How a nanobody might hold an aromatic, arginine-bearing face of APOBEC-3G

What does a protein need in order to grip a surface that is greasy in one place and charged in the next? The target is APOBEC-3G, an enzyme that turns cytosine into uracil in DNA and is well known for restricting HIV. The face considered here mixes large tryptophan and tyrosine rings with arginines, a few acids and a flexible chain end. Flat rings favor close, nonpolar contact, while charged groups want partners of opposite charge or water. A binder has to satisfy both demands side by side.

The binder is a nanobody, a single antibody domain that reaches its target mainly through three loops, CDR1 to CDR3. Its residues are counted straight along the chain, not by an antibody numbering scheme.

Target sequence: MAAREIVCYEVEHMHNGTWVPLHQHRGFILNKASNNPGFPEGRHGELCLLDLISFWKLDLAQCYRVTCFISWSPCFSCAEKVAEFLQENPHVNLRIFAARIYDYQQGYKKGLRRLDRAGASISVMKYSEFRHCWDTFVDHRGHPFQPWEGLDEHSQDLSGRLQAVLQGN
Starting binder sequence: QVQLVESGGGLVQPGGSLRLSCAASRSISDADFVGWYRQAPGKERESVASHFTDDPPEYADSVKGRFTISRDNAKNTVYLQMNSLKPEDTAVYYCTTASNDIFVESWGQGTQVTVSS

Here is the predicted structure of the unmutated complex.
């Protein structure tokens, strides 16, 4: 798998009934390319994020919510590994916003359903998520977010397709 | 935003060939992804051919060996060579480009391909 994904992430922890940002655990990750000698198949950004979460050594007595914004929805093998991670790490709640659906691999629907059953929240990015990512993760040098033509229509189409997949269709 | 315009569609007999072109309004040399999708009436849109930079091109099983994606960065154009066309290939074909980040994705308006005797 090539370097086809960027992952932007944010972490919040539960404090007195409220989700509170952990600003030191905010950033972005590029995946590792398949032509890297140490990673002959590469490593997708969502798996790199799991590695990073493990390095943070989060307090198991606390609840955390990790929100990630990714270019493509997880492939089947990544979806299985993320689901296993969530089962082994009940202190971590995961929200996934994908800009695009990775739908040209057989089994992608099963992967998305596996993530859903593991408790991950899966959504397609809409205007508000794109604007948030622009404002938060991009060195925009004061330029406001400029949505492209067709963003809302495309997001609605993708959202409908994702909901159909999660409902068994 | 890059504007994409598809051309080269039309009516062709089974077994024939067509080459679709997708002209970009500005350079696509930095695009991390180029692809072709198609949608037949009453069907879901499906990926036909895709090419992520650094990977080999990928194709739907139904078109492997018959279709070839390519691009010419000097002409800012993406191509789909379609050989041995079948009636099942009848659809509107769309090209797309995207970058590695979440913000850069462009789609064309589509070109009709009809395979009929």
């Amino acid at each position: 798998m090539a370097a086809r994904e960027i992952v932007c992430y944010e972490v919040e922890h539960m404090h007195n009934g409220t989700w509170v940002p952990l600003h030191q655990h905010r950033g972005f990750i590029l995946n590792k390319a398949s032509n890297n000698p140490g990673f002959p198949e590469g490593r997708h950004g969502e798996l790199c994020l799991l590695d990073l979460i493990s390095f943070w050594k989060l307090d198991l007595a606390q609840c955390y919510r990790v929100t990630c914004f990714i270019s493509w929805s997880p492939c089947f093998s990544c979806a299985e590994k993320v689901a296993e991670f969530l089962q082994e790490n009940p202190h971590v709640n995961l929200r996934i916003f994908a800009a695009r659906i990775y739908d040209y691999q057989q089994g992608y629907k099963k992967g998305l359903r596996r993530l859903d059953r593991a408790g991950a929240s899966i959504s397609v990015m809409k205007y508000s998520e794109f604007r948030h990512c622009w404002d938060t993760f991009v060195d925009h040098r004061g330029h406001p977010f400029q949505p492209w033509e067709g963003l809302d229509e495309h997001s609605q189409d993708l959202s409908g397709r994702l909901q159909a997949v999660l409902q068994g269709n | 935003q890059v504007q994409l315009v598809e051309s080269g569609g039309g009516l062709v007999q089974p077994g024939g060939s067509l080459r679709l072109s997708c002209a970009a309004s500005r350079s696509i040399s930095d695009a991390d992804f180029v692809g072709w999708y198609r949608q037949a009436p009453g069907k879901e849109r499906e990926s036909v051919a895709s090419h992520f930079t650094d990977d080999p091109p990928e194709y739907a099983d139904s078109v492997k060996g018959r279709f070839t994606i390519s691009r010419d960065n000097a002409k800012n154009t993406v191509y789909l060579q379609m050989n041995s066309l079948k009636p099942e290939d009848t659809a509107v074909y769309y090209c797309t480009t995207a970058s590695n980040d979440i913000f850069v994705e462009s789609w064309g308006q589509g070109t009709q391909v009809t395979v009929s005797s």

Everything below, structures and outcomes alike, is computed; no laboratory measurement stands behind it. The starting binder is the first incumbent, and the modelling does not settle on a trustworthy placement for it. Each step makes one change to the incumbent, and a change is carried forward only if it ranks better.

Does F103->H, in CDR3, give this binder better affinity for the target than the incumbent has?

Result: No, poorer predicted affinity. The incumbent stays. Neither version has a reliable placement, so contacts cannot explain the loss. Histidine keeps a ring but is more polar than phenylalanine, and that may be the cost.

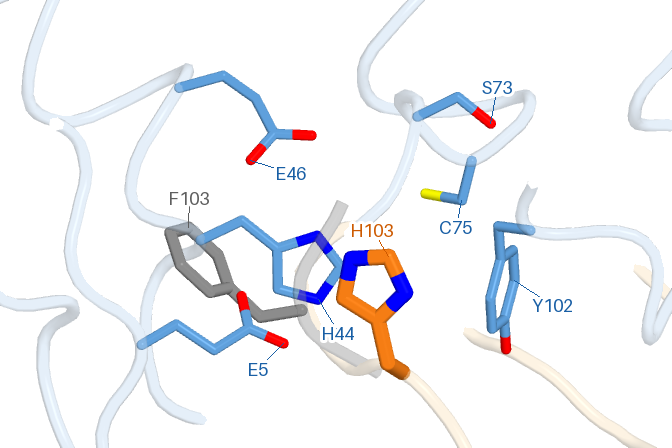
Close-up of F103->H, with the old side chain in gray, the new one in orange and target residues E5, H44, E46, S73, C75 and Y102 in blue. Only one of the repeated predictions is pictured each time, with dashes for its possible hydrogen bonds; the text counts only contacts that most of the models share.

Could you kindly advise me whether E58->Y, in CDR2, weakens or strengthens the grip of this binder on the target?

Result: Neither; the predicted grip is essentially unchanged, and the incumbent stays. The change trades a negative charge for a large aromatic ring. Without a dependable placement before or after, the contacts do not say why the two come out level.

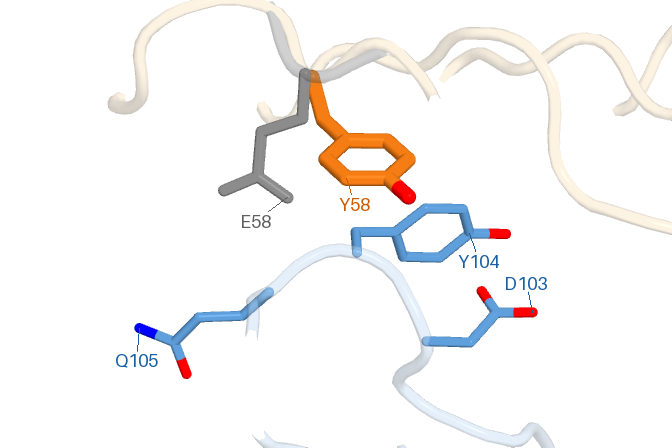
Close-up of E58->Y, with target residues D103, Y104 and Q105.

Suppose someone swapped in I102->P, in the middle of CDR3. Would that be an upgrade for binding?

Result: No, a predicted downgrade, and the incumbent keeps I102. Proline is smaller than isoleucine and restricts the backbone, so it could disturb the loop. That is only a possibility, because the model places neither version with confidence.

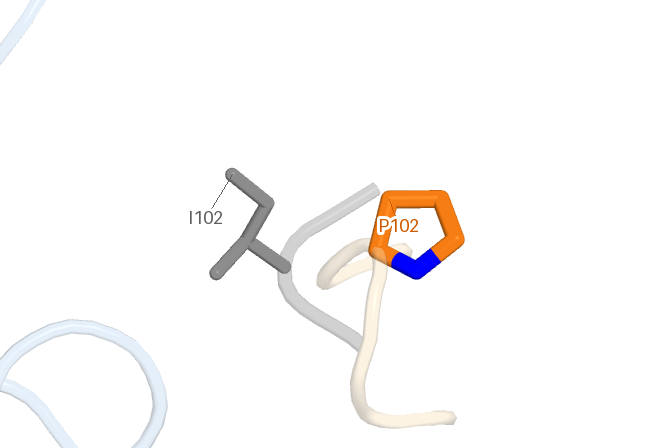
Close-up of I102->P, where no target residue is close enough to be drawn.

Does N100->D, near the start of CDR3, give better affinity than the incumbent has?

Result: No, poorer predicted affinity. The incumbent stays. The two side chains are nearly the same size, but aspartate brings a negative charge. That charge may be unwelcome here, though no firm contacts exist on either side of the change to confirm it.

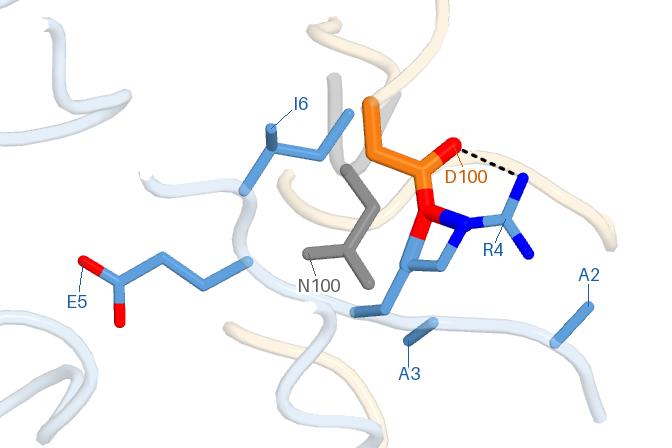
Close-up of N100->D, with target residues A2, A3, R4, E5 and I6.

Would D55->N, in CDR2, weaken or strengthen the binder's grip?

Result: It weakens it, by prediction, so D55 remains. This change is the reverse of the last in chemical terms: size is kept and a negative charge is removed. The loss hints that the charge is useful at this position, but the uncertain placements show no partner for it.

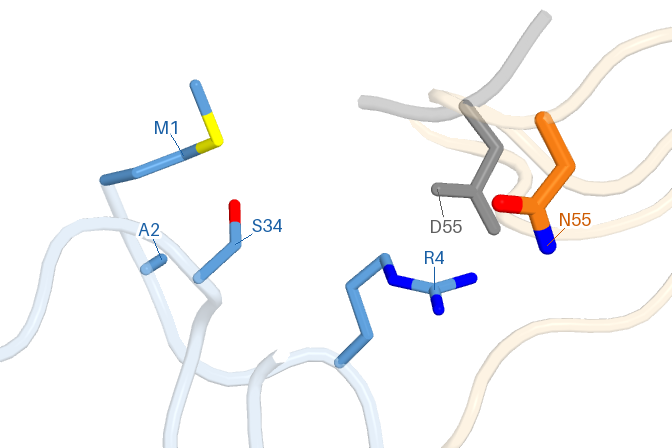
Close-up of D55->N, with target residues M1, A2, R4 and S34.

Suppose I102->G were swapped in, stripping that CDR3 position of its side chain. An upgrade?

Result: No, a predicted downgrade, and the incumbent is unchanged. Glycine gives up all of isoleucine's nonpolar surface and loosens the backbone, either of which may hurt. Again there is no reliable interface to inspect.

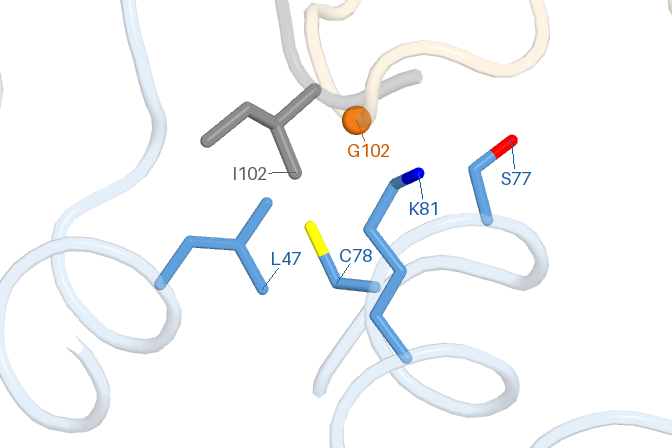
Close-up of I102->G, with target residues L47, S77, C78 and K81.

Does S50->K, at the start of CDR2, bring better affinity than the incumbent's?

Result: No, poorer predicted affinity. S50 stays. Lysine is much longer than serine and carries a positive charge, so bulk, charge or both may be at fault. The unsettled models cannot separate them.

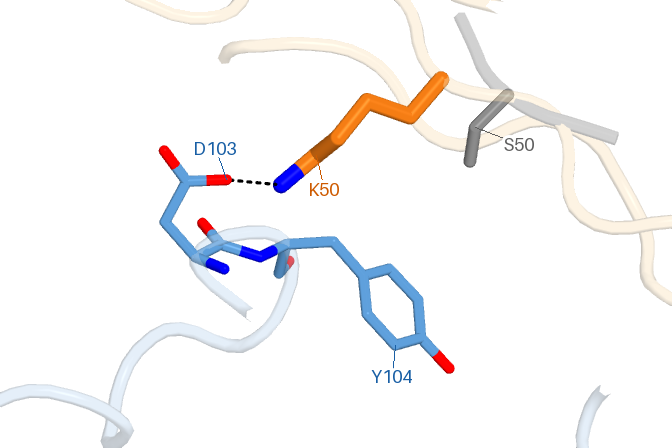
Close-up of S50->K, with target residues D103 and Y104.

And S50->V, which adds bulk at the same position without any charge: does it weaken or strengthen the grip?

Result: It weakens it, by prediction, and the incumbent stays. Since valine is uncharged, charge alone cannot account for both failures at this position. Extra size is a plausible common cause, although there are still no trustworthy contacts to test the idea.

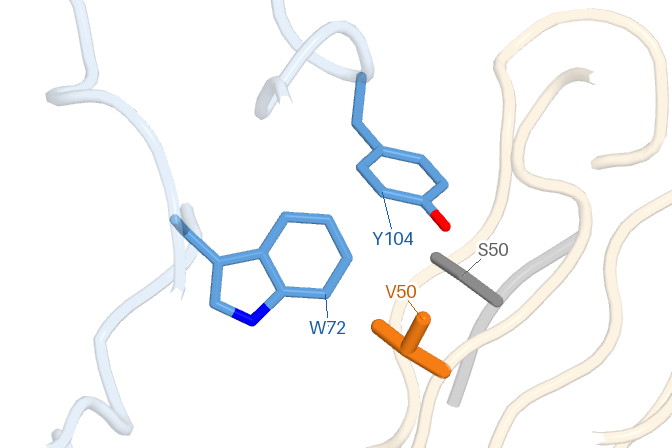
Close-up of S50->V, with target residues W72 and Y104.

Suppose I102->Y were swapped in, putting a large ring in the middle of CDR3. Would that be an upgrade?

Result: No, a predicted downgrade; I102 remains. Tyrosine is bulkier than isoleucine and adds a polar hydroxyl, which may suit the loop poorly. The model offers no dependable contacts for either residue.

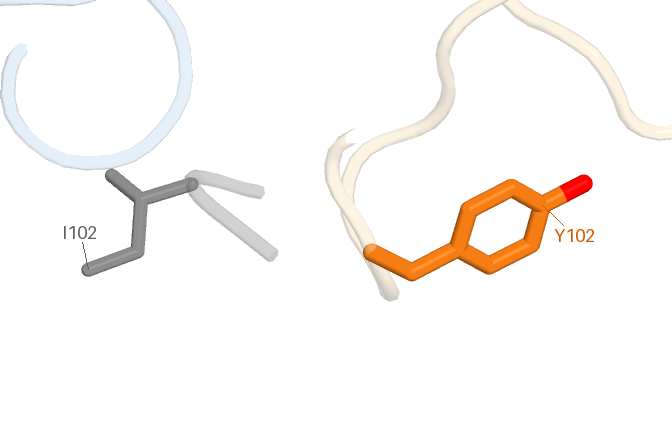
Close-up of I102->Y, where no target residue is close enough to be drawn.

Does F103->M, which keeps this CDR3 side chain nonpolar but removes its ring, give better affinity than the incumbent has?

Result: No, poorer predicted affinity, and F103 stays. Histidine keeps a ring but is more polar; methionine is nonpolar but has no ring. Both rank worse, so this position may need a side chain that is aromatic and greasy at once. The placements remain too uncertain to show it directly.

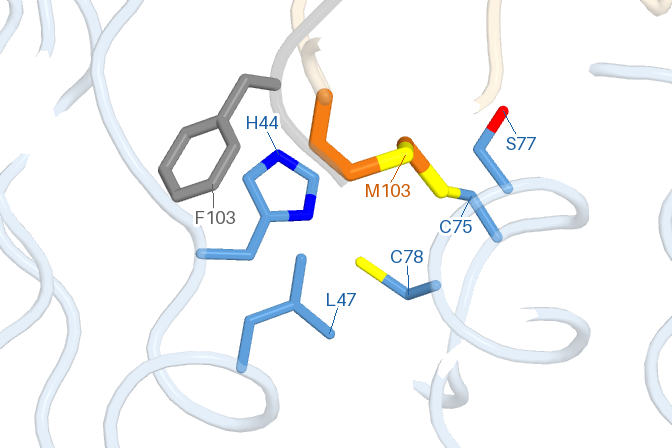
Close-up of F103->M, with target residues H44, L47, C75, S77 and C78.

Does F52->L, in CDR2, weaken or strengthen the grip?

Result: It weakens it, by prediction. The incumbent keeps F52. Leucine is nonpolar too, so the missing aromatic ring is the likeliest loss, but no reliable contact backs that inference yet.

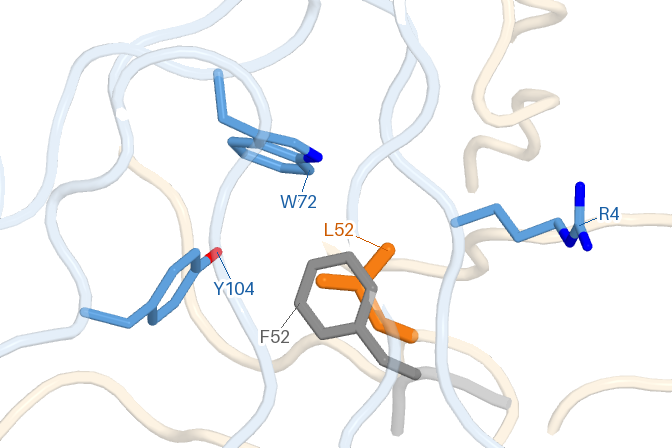
Close-up of F52->L, with target residues R4, W72 and Y104.

Suppose V104->S were swapped in, late in CDR3. Would that be an upgrade?

Result: Yes, a predicted upgrade, and the binder carrying S104 becomes the incumbent. V104 had no trustworthy contacts; S104 has a modelled hydrogen bond from its backbone to the target's R100. Because the bond comes from the backbone, it does not show why a serine side chain helps. A small polar group may simply suit this spot better than a greasy one.

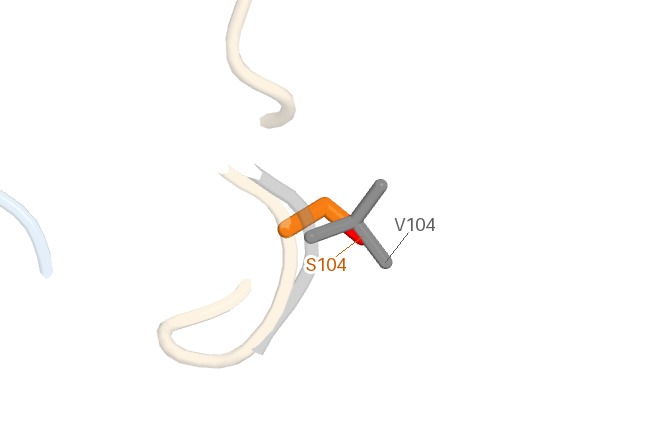
Close-up of V104->S, where no target residue is close enough to be drawn.

Now that S104 is in place, does I102->P give better affinity than the new incumbent has?

Result: Yes, better predicted affinity, and P102 is carried forward. Yet the contacts shrink: I102 lies against the target's I70, S71, A99, M125 and C133, while P102 keeps only M125. The binder's R45 also loses its salt bridge with D157. Contacts therefore do not explain the gain. Proline's stiffness may help in this setting, and the same change ranked worse before S104 was present, so its value seems to depend on its surroundings.

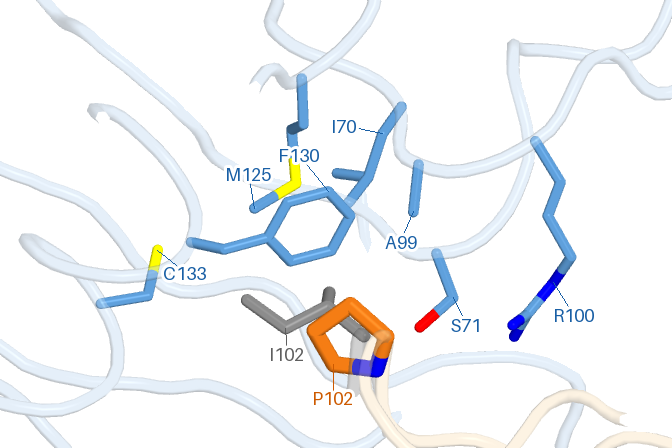
Close-up of I102->P beside S104, with target residues I70, S71, A99, R100, M125, F130 and C133.

Does D55->E, which lengthens this CDR2 side chain and keeps its charge, weaken or strengthen the grip?

Result: It strengthens it, by prediction, and E55 joins the incumbent. The contacts are slight both times: D55 grazes M1, A2 and R4, and E55 grazes M1, A2 and A3. Neighboring D54 loses its contact with A2. None of this accounts for the gain, but together with the loss seen for asparagine it fits the idea that a negative charge suits this position.

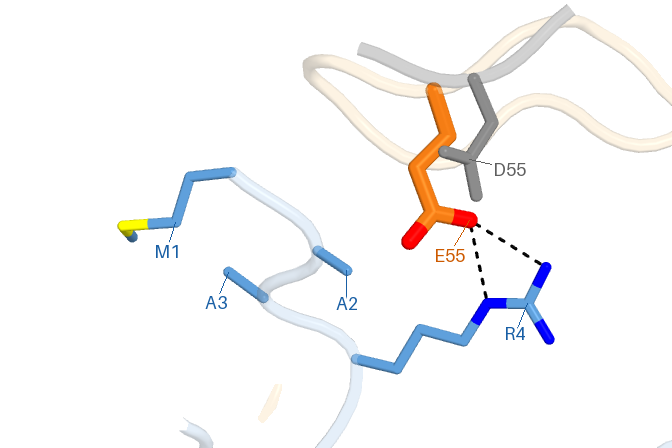
Close-up of D55->E, with target residues M1, A2, A3 and R4.

Suppose S50->G were swapped in, leaving the start of CDR2 with no side chain. Would that be an upgrade?

Result: Yes, a predicted upgrade; G50 is carried forward. S50 rests against the target's Y104, and G50 only grazes it. The binder's Y37 loses both its hydrogen bond and its packing with Y104, but S47 gains a hydrogen bond to D103 and E58 now lies against Y102. Less bulk may let the neighbors settle better, which also fits the losses with lysine and valine.

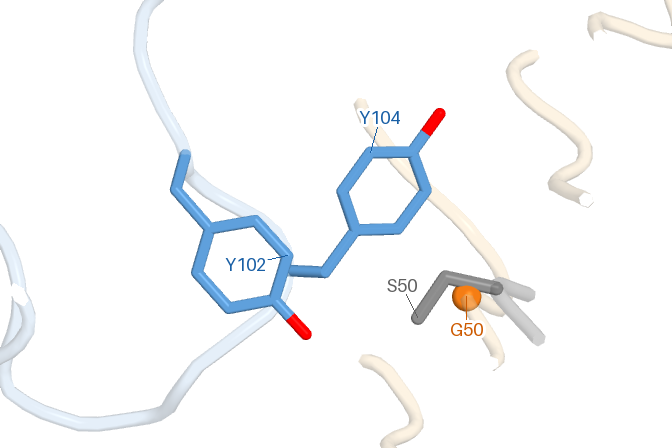
Close-up of S50->G, with target residues Y102 and Y104.

Does D101->S, in CDR3, give better affinity than the incumbent has?

Result: Yes, better predicted affinity, and S101 joins the incumbent. D101 makes backbone hydrogen bonds to S71 and R100; S101 merely grazes I6. The whole placement shifts, however. E44 comes to rest on R161, while F52 and E58 both reach Y104. S47 loses its packing on D103 and E58 its contact with Q105. R45 also no longer sits near R161, and relief from that clash of like charges may be part of the gain.

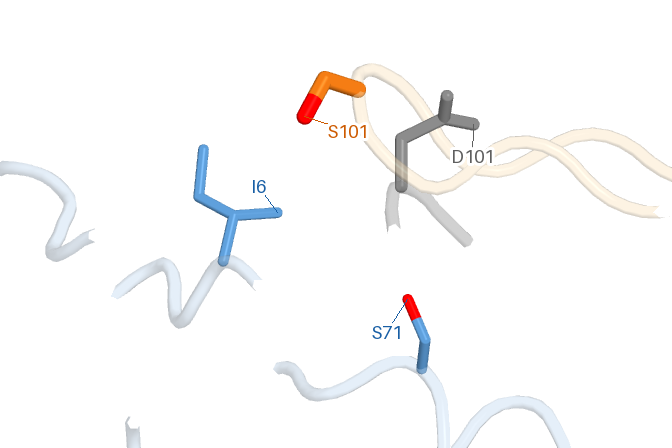
Close-up of D101->S, with target residues I6 and S71.

The last incumbent is the overall best. It carries V104->S, I102->P, D55->E, S50->G and D101->S, ranks far better than the starting binder, and has a confidently predicted interface.

Final binder sequence: QVQLVESGGGLVQPGGSLRLSCAASRSISDADFVGWYRQAPGKERESVAGHFTDEPPEYADSVKGRFTISRDNAKNTVYLQMNSLKPEDTAVYYCTTASNSPFSESWGQGTQVTVSS

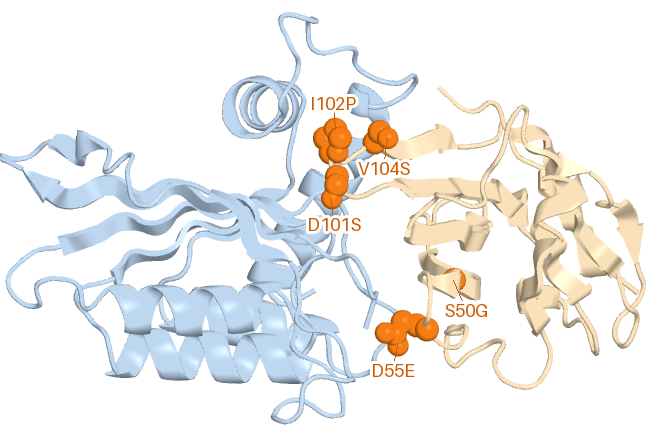
The whole final complex, with the target in pale blue, the binder in pale orange and the side chains that differ from the start as orange spheres.

What does this target want from a binder? The predictions favor aromatic, nonpolar side chains at two positions. F103 lies against S71, A99, R100, F130 and W148, and F52 meets W72, Y102 and Y104. Polar or ringless substitutes at 103, and leucine at 52, rank worse, though they were tried only on the unsettled starting binder.

Acids are favored opposite the arginines: in the final model E105 forms a salt bridge with R100, and E44 does so with R161. Position 55 also appears to prefer an acid, with glutamate ahead of aspartate and asparagine behind it. E58 bonds to Y102, but tyrosine ranked level there early on, so its charge is not clearly essential. At 100, a neutral asparagine is favored over aspartate; it bonds to S71 and to the backbone of R4.

Small residues suit position 50, where glycine is favored and lysine or valine is best avoided. Serine is favored at 104 and 101, though the contacts leave the reasons open. At 102, glycine and tyrosine look unpromising, and proline, which now meets W134 and V138, is favored only once S104 is present. That is the broader caution: a change that fails in one setting may be worth asking about again in another.